Mutating a nanobody against a PqqD family protein

The starting design was a nanobody (VHH) of 114 residues that had no well-defined way of sitting on its target, a PqqD family protein from an Acidobacteriota bacterium. Every structure and binding effect described here was computed, not measured. Residues are numbered sequentially along each chain, without an antibody numbering scheme.

Target sequence: MKRKRNFLAMTPLRARDWNVGEDGRVRVLVPRYGSHRFGRWLAARVDRGPIRVRLDQTGSLVWKACDGTRNVAQIAEQVAPDLQAGSDEIHDRMSTYFRELEVSRFIRWQ

Starting nanobody: QVQLVESGGGLVQAEGSLRLSCLVSGDVLKLLDMGWYRQAPGKQREFVARIDGLGSTKYADSVRGRFTISKDNSKKTLYLQMGSLQPEDTAVYYCRLDLEDDYWGQGTQVTVSS

Predicted starting complex, target first:
Amino acid sequence: MKRKRNFLAMTPLRARDWNVGEDGRVRVLVPRYGSHRFGRWLAARVDRGPIRVRLDQTGSLVWKACDGTRNVAQIAEQVAPDLQAGSDEIHDRMSTYFRELEVSRFIRWQ
Amino acid sequence: QVQLVESGGGLVQAEGSLRLSCLVSGDVLKLLDMGWYRQAPGKQREFVARIDGLGSTKYADSVRGRFTISKDNSKKTLYLQMGSLQPEDTAVYYCRLDLEDDYWGQGTQVTVSS
């Protein structure tokens, strides 16, 4: 079975809140939690709001493209110039990256 | 709830090698830009190396060709392999997650003797 081709035809949709900073880079917002932190977030550090995961320029382009209208193959073509790598390497990197996005619940599949 | 723990620093002779490690706790390591910075006494903290979530790397000119950044997502660890060390590389080295909330480790001292 050609798993890369099946995966490449899947369409990702963002599943987290996010915003774009003045530098053009995406911040994905992740809720803070952790029981040991309540005893110590006390005051010192905790009320900064959600964790803001700042993506680099290429990651930001990938994230913006995850709008439910493009499959993984189309997203890879869109960002390929920024990665300066061969097609097979780009697809391998995308597979790894999207698995991490899915595991982290940053995206869901349509 | 992200924590960073650096290790691997120490005293080494010029032209020697060290491998720094940064253990990251938390669920987001795999997607983050991660990097190493260093600060020599009396100087500002400076960029050393960065690796992004897609695996691309960048190095400061002063370390290009001598240092290699890598990460192992299964071990939740960021590495810096430092070769051909010079006295000018003496500094406290910090692991950083590129988050809006500046997440830094405690630092590990690297001292290169002549």

The first mutant carried D98N in CDR3, and computed binding stayed about level with that of the start. The mutation removed a negative charge while keeping nearly the same side-chain shape. Neither version could be placed reliably on the target, so there were no trustworthy contacts to compare, and the starting design remained the current lead.

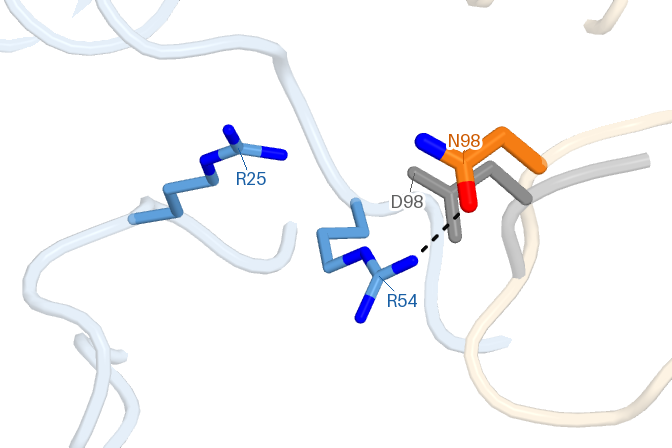
D98N is shown near target R25 and R54, with the old side chain in gray, the new one in orange and the target residues in blue. In every panel, a dashed line is a polar contact in that particular model; some don't hold up in repeat predictions, and the text doesn't count them.

With L54G in CDR2, computed binding went down. Glycine took away a hydrophobic side chain and allowed the backbone more freedom. Either could have mattered, but the complex was too uncertain to tell.

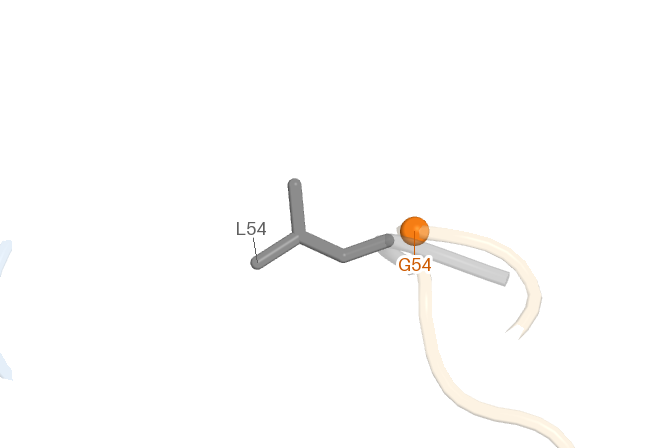
L54G is shown with the old binder laid onto the new pose and no target residue close enough to draw.

Pairing G53V in CDR2 with Y103D in CDR3 also lowered computed binding. One mutation put a branched side chain where there had been none, and the other traded an aromatic ring for an acid. The mutant had no dependable placement, and the loss could not be assigned to either mutation.

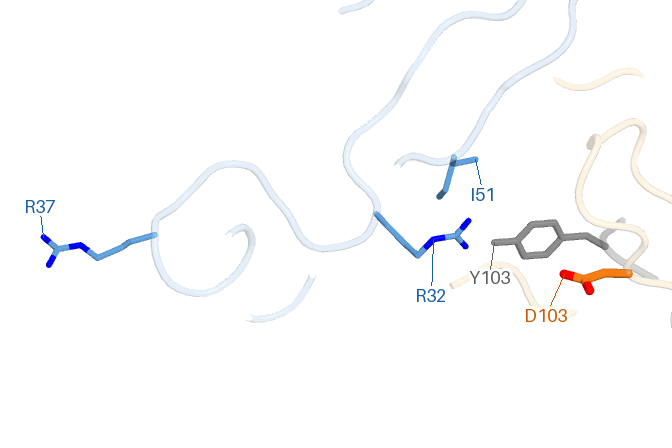
Y103D is shown with target R32, R37 and I51.

The CDR3 double mutant E100R and D101Y brought computed binding down as well. Two neighbouring acids became a base and an aromatic residue, making the loop bulkier and much less negative. How it met the target remained unresolved.

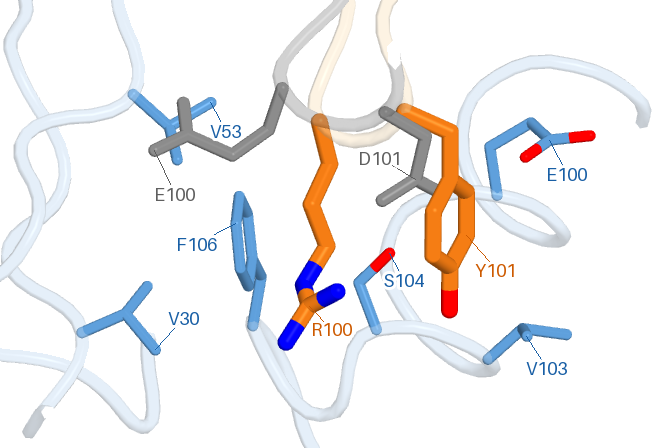
E100R and D101Y are shown near target V30, V53, E100, V103, S104 and F106, with the old binder laid onto the new pose.

Back in CDR2, L54I sent computed binding down. Isoleucine matches leucine in size and hydrophobicity but branches closer to the backbone. That hinted at a sensitivity to shape, although there was no reliable complex in which to check it.

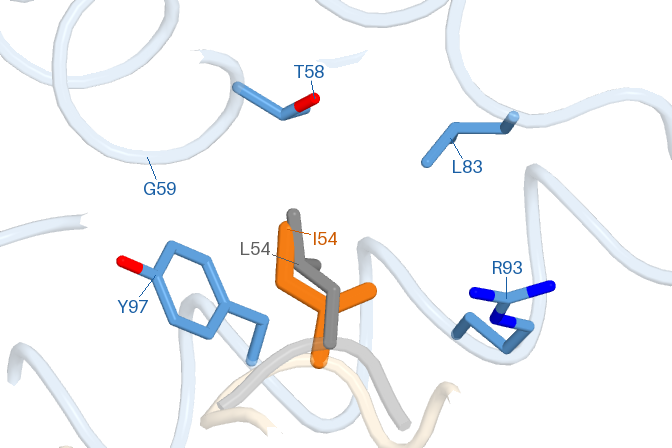
L54I is shown among target T58, G59, L83, R93 and Y97.

When the same leucine became lysine, in L54K, computed binding fell. The new side chain was long, flexible and positively charged, and the nanobody still found no definite seat on the target.

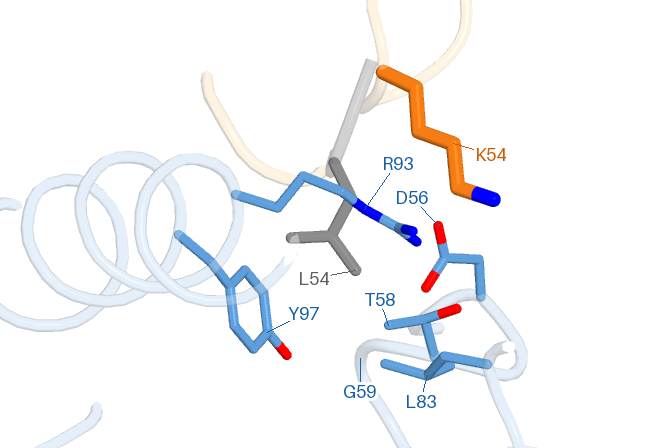
L54K is shown with target D56, T58, G59, L83, R93 and Y97.

L54D introduced the opposite charge, and computed binding again went down. The placement stayed uncertain, but losses with both charges suggested that this position was not simply missing an electrostatic partner.

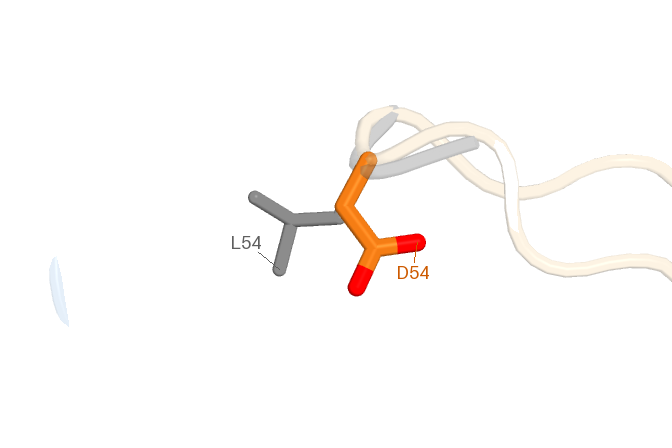
L54D is shown with the old binder overlaid on the new pose, where no target residue lies near enough to be drawn.

The combination of G53N in CDR2 and E100D in CDR3 took computed binding down. The first added a polar side chain in place of glycine, and the second shortened an acid by one carbon. Their effects could not be separated, and no reliable complex emerged to explain the loss. The current lead was still the starting design.

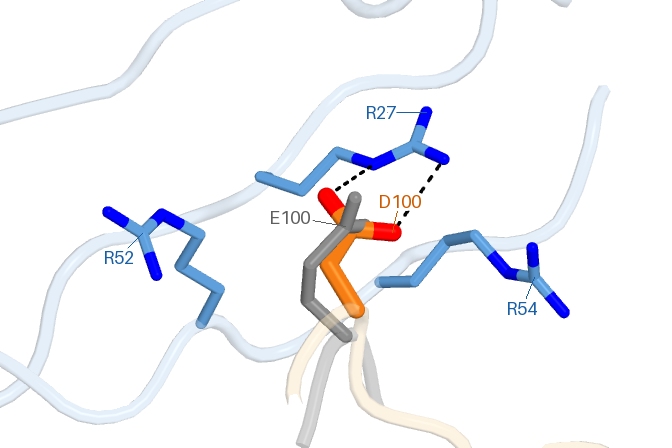
E100D is shown with target R27, R52 and R54.

With V28F in CDR1, computed binding went up. The nanobody now took a well-defined position, with its F28 ring resting against target V30, V53, S104 and F106. These residues formed a largely nonpolar patch, and phenylalanine probably reached and covered it in a way the shorter valine could not. This mutant became the current lead, and F28 was carried forward.

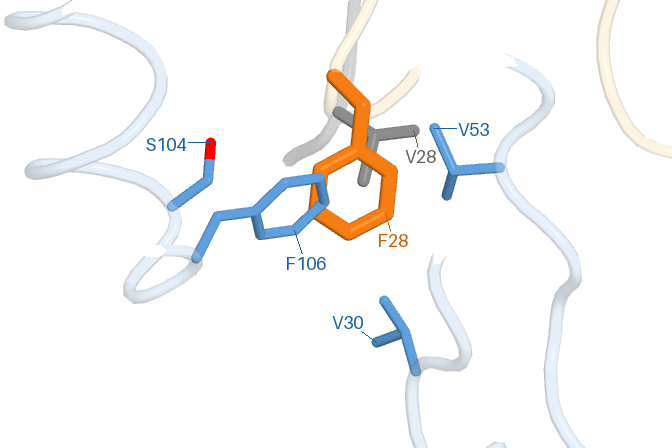
V28F is shown beside target V30, V53, S104 and F106.

On that background, L54F lowered computed binding. The leucine had lain against target T58, L83 and Y97, with a hydrogen bond from its backbone to target R93. Phenylalanine kept all of these and also reached target G59 and M94. Elsewhere, however, binder F28 lost touch with target S104, and binder D102 lost its salt bridge to target R54. The larger ring may have shifted the whole nanobody, gaining local contact at the expense of the wider fit. Together with the earlier substitutions, this pointed to a site suited to both the shape and the hydrophobicity of leucine.

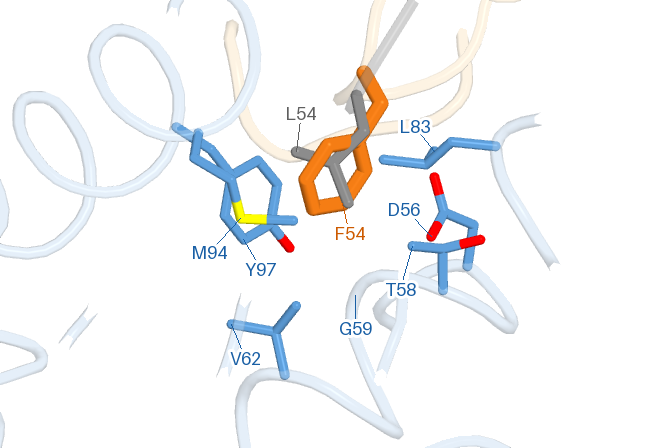
L54F is shown among target D56, T58, G59, V62, L83, M94 and Y97.

L99Y in CDR3 raised computed binding by a wide margin. Leucine had only grazed target R52 and V53, whereas tyrosine settled against I51 and V53 on the same target strand and made a hydrogen bond through its backbone to target R54. The neighbouring binder E100 also came to rest on target I51. In CDR1, binder D33 gave up a salt bridge to target R25 but was no longer close to the like charge of target D56. The broad ring probably seated CDR3 more snugly along the strand, and Y99 joined F28 in the current lead.

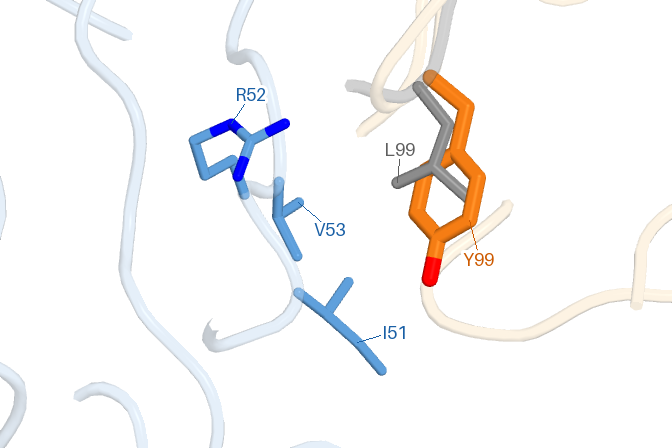
L99Y is shown alongside target I51, R52 and V53.

Next door, D98G brought computed binding down. The aspartate had formed salt bridges with target R25 and R54, while glycine kept only a glancing contact with R54. Binder D33 recovered its bridge to target R25, but CDR3 loosened: Y99 came away from target V53, and binder E100 lost both its salt bridge to target R32 and its contact with I51. An acid held by the arginines seemed to pin this part of the loop, and the flexibility of glycine may have added to the cost. D98 was retained.

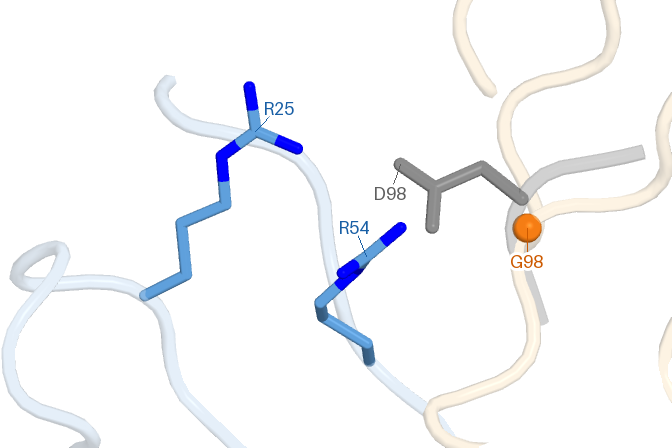
D98G is shown with target R25 and R54.

When E100T and D101E were made together in CDR3, computed binding went up. Binder E100 had bridged to target R32, lain against I51 and R52, and hydrogen-bonded to the R52 backbone. Threonine kept only the packing against R52, and position 101 just brushed target R54 with either acid. The hydrogen bond from the binder Y99 backbone to target R54 gave way to one joining the two backbones. Meanwhile Y99 left target I51, binder L31 left target L55, and binder D33 drew near target D56 again.

Main-chain pairing with the target strand may have outweighed those losses, but the contacts did not clearly account for the gain, and neither mutation could be credited alone. Both passed into the current lead.

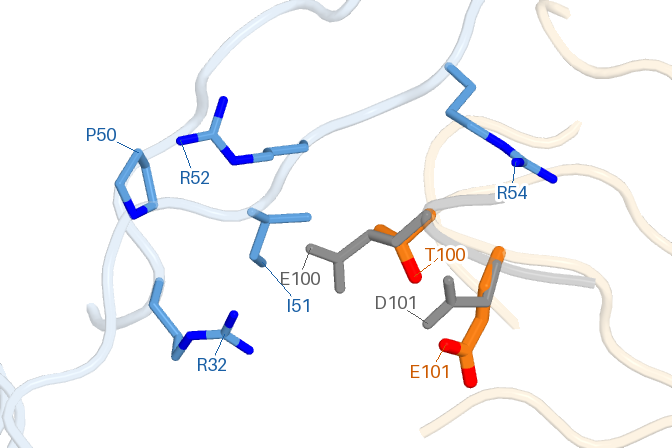
E100T and D101E are shown near target R32, P50, I51, R52 and R54.

Y99L restored the original leucine on this new background, and computed binding dropped steeply. Leucine still lay against target V53, but the backbone pairing with target R54 was gone, as was a hydrogen bond from binder S56 in CDR2 to the backbone of target D82. Touching V53 was evidently not enough. The tyrosine appeared to hold the loop in a position that the rest of the interface depended on, and it stayed.

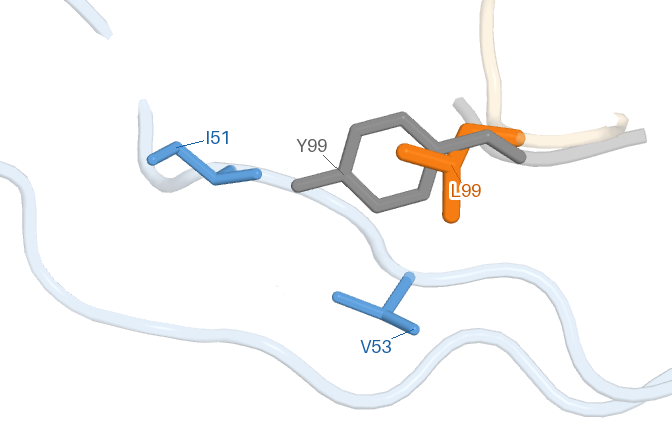
Y99L is shown next to target I51 and V53.

The CDR1 pair K30G and D33T left computed binding essentially unchanged. Binder K30 had rested on target E100, and glycine only skimmed that residue and target Y97. At position 33, threonine replaced an awkward approach between two acids with a hydrogen bond to target D56. The binder Y99 backbone also picked up a hydrogen bond to target R54. A loss at one position may have cancelled a gain at the other, or both may have mattered little. Neither mutation was carried forward.

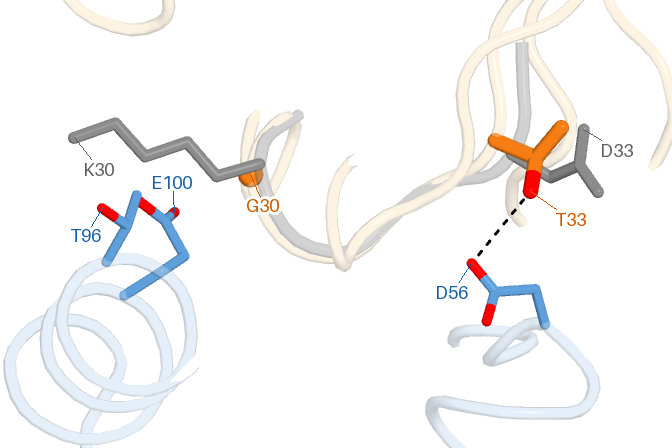
K30G and D33T are shown with target D56, T96 and E100.

With L31A, also in CDR1, computed binding went down. Leucine had fitted against Y97, E100 and L101 on a target helix and against nearby F106. Alanine still met Y97 and E100 but fell short of L101 and F106. Binder L29 moved onto target E100 and F106, while binder F28 lost its hold on target V53, S104 and F106. This suggested that L31 both covered hydrophobic surface and kept the F28 ring in place. The leucine remained in the current lead.

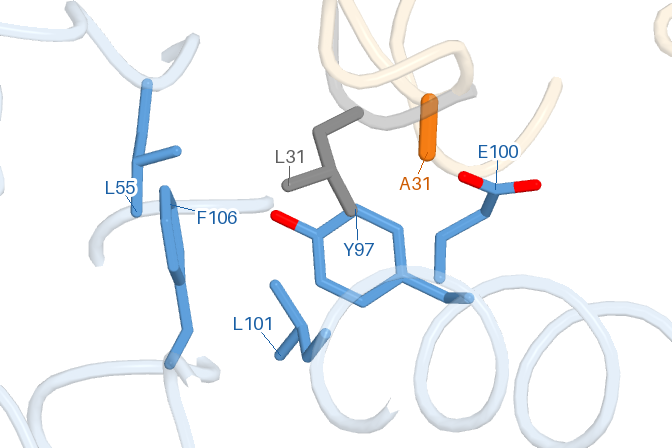
L31A is shown among target L55, Y97, E100, L101 and F106.

T100D put an acid back into CDR3, and computed binding fell. Aspartate lay against target R52 as threonine had, without forming a salt bridge. The other changes looked harmless or even helpful: the binder Y99 backbone gained a hydrogen bond to target R54, and binder D33 moved away from target D56. The contacts therefore offered no explanation for the loss, and T100 was kept.

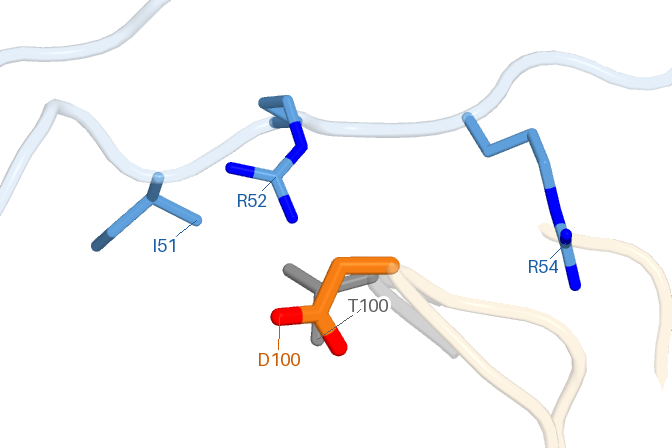
T100D is shown beside target I51, R52 and R54.

In CDR2, G53R drove computed binding sharply down. The glycine backbone had made a hydrogen bond to target D56, and with arginine there the nanobody no longer had a definite position at all. A base near an acid can look attractive, but a backbone lying that close to the target probably left no room for a long side chain.

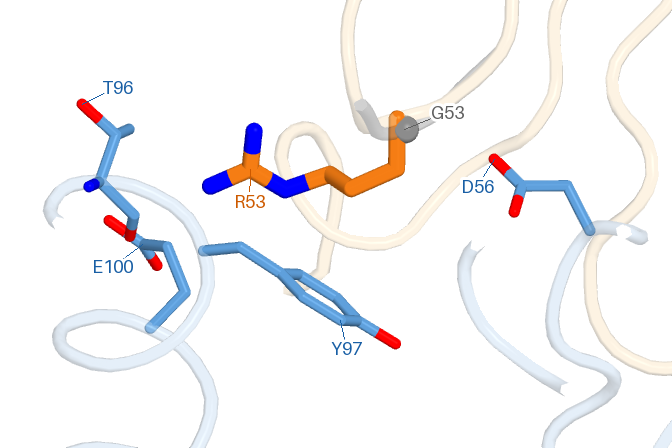
G53R is shown with target D56, T96, Y97 and E100.

Lysine at the same site, G53K, also produced a large fall in computed binding. The well-defined complex, with its backbone hydrogen bond to target D56, again gave way to an uncertain one. Crowding would explain both results, as would a loop conformation that only glycine adopts easily. The earlier losses with valine and asparagine here were consistent with either idea, though each had come with a second mutation. G53 stayed.

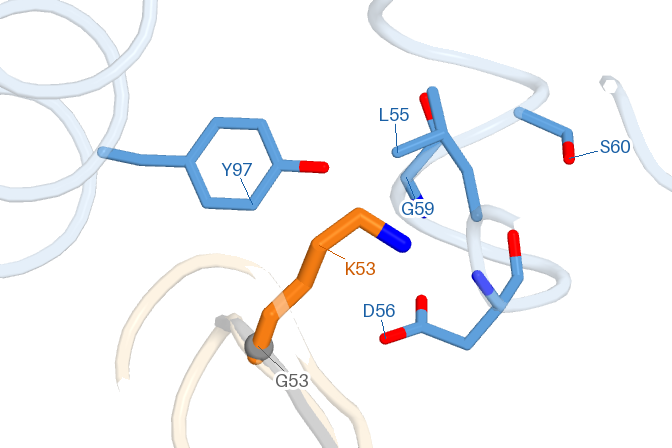
G53K is shown laid onto the earlier design's pose, near target L55, D56, G59, S60 and Y97.

The best design overall carried V28F, L99Y, E100T and D101E. Its computed binding was far above that of the start, and it had a confidently predicted interface involving all three CDRs.

Final nanobody: QVQLVESGGGLVQAEGSLRLSCLVSGDFLKLLDMGWYRQAPGKQREFVARIDGLGSTKYADSVRGRFTISKDNSKKTLYLQMGSLQPEDTAVYYCRLDYTEDYWGQGTQVTVSS

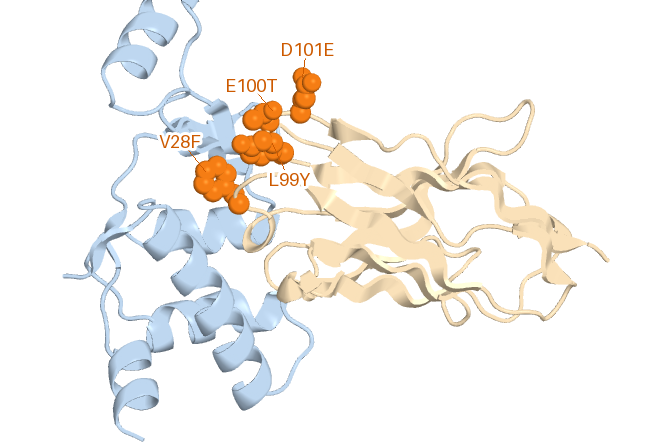
The whole final complex is shown with the target in pale blue, the binder in pale orange and the side chains that differ from the start as orange spheres.

Against this target, the predictions favored well-fitted hydrophobic side chains on each binder loop. In CDR1 that meant phenylalanine at 28, over target V30, V53 and F106, supported by leucine at 31 against target Y97, L101 and F106. In CDR2 it meant leucine at 54 against target T58, R93, M94 and Y97, next to a glycine at 53 that let the backbone reach target D56. In CDR3, tyrosine at 99 was strongly preferred to leucine, lying on target V53 with its backbone paired to that of R54. Acids at binder 98 and 102 complemented target R54, with 98 also reaching R25, and threonine did better than aspartate at 100.

The predictions argued against long basic side chains at binder position 53, against glycine, isoleucine, phenylalanine or a charge at 54, and against trimming the side chains at 31, 98 or 99. Nor did they reward a charge merely for having an opposite charge nearby. They favored side chains that filled their own site while leaving the other loops seated.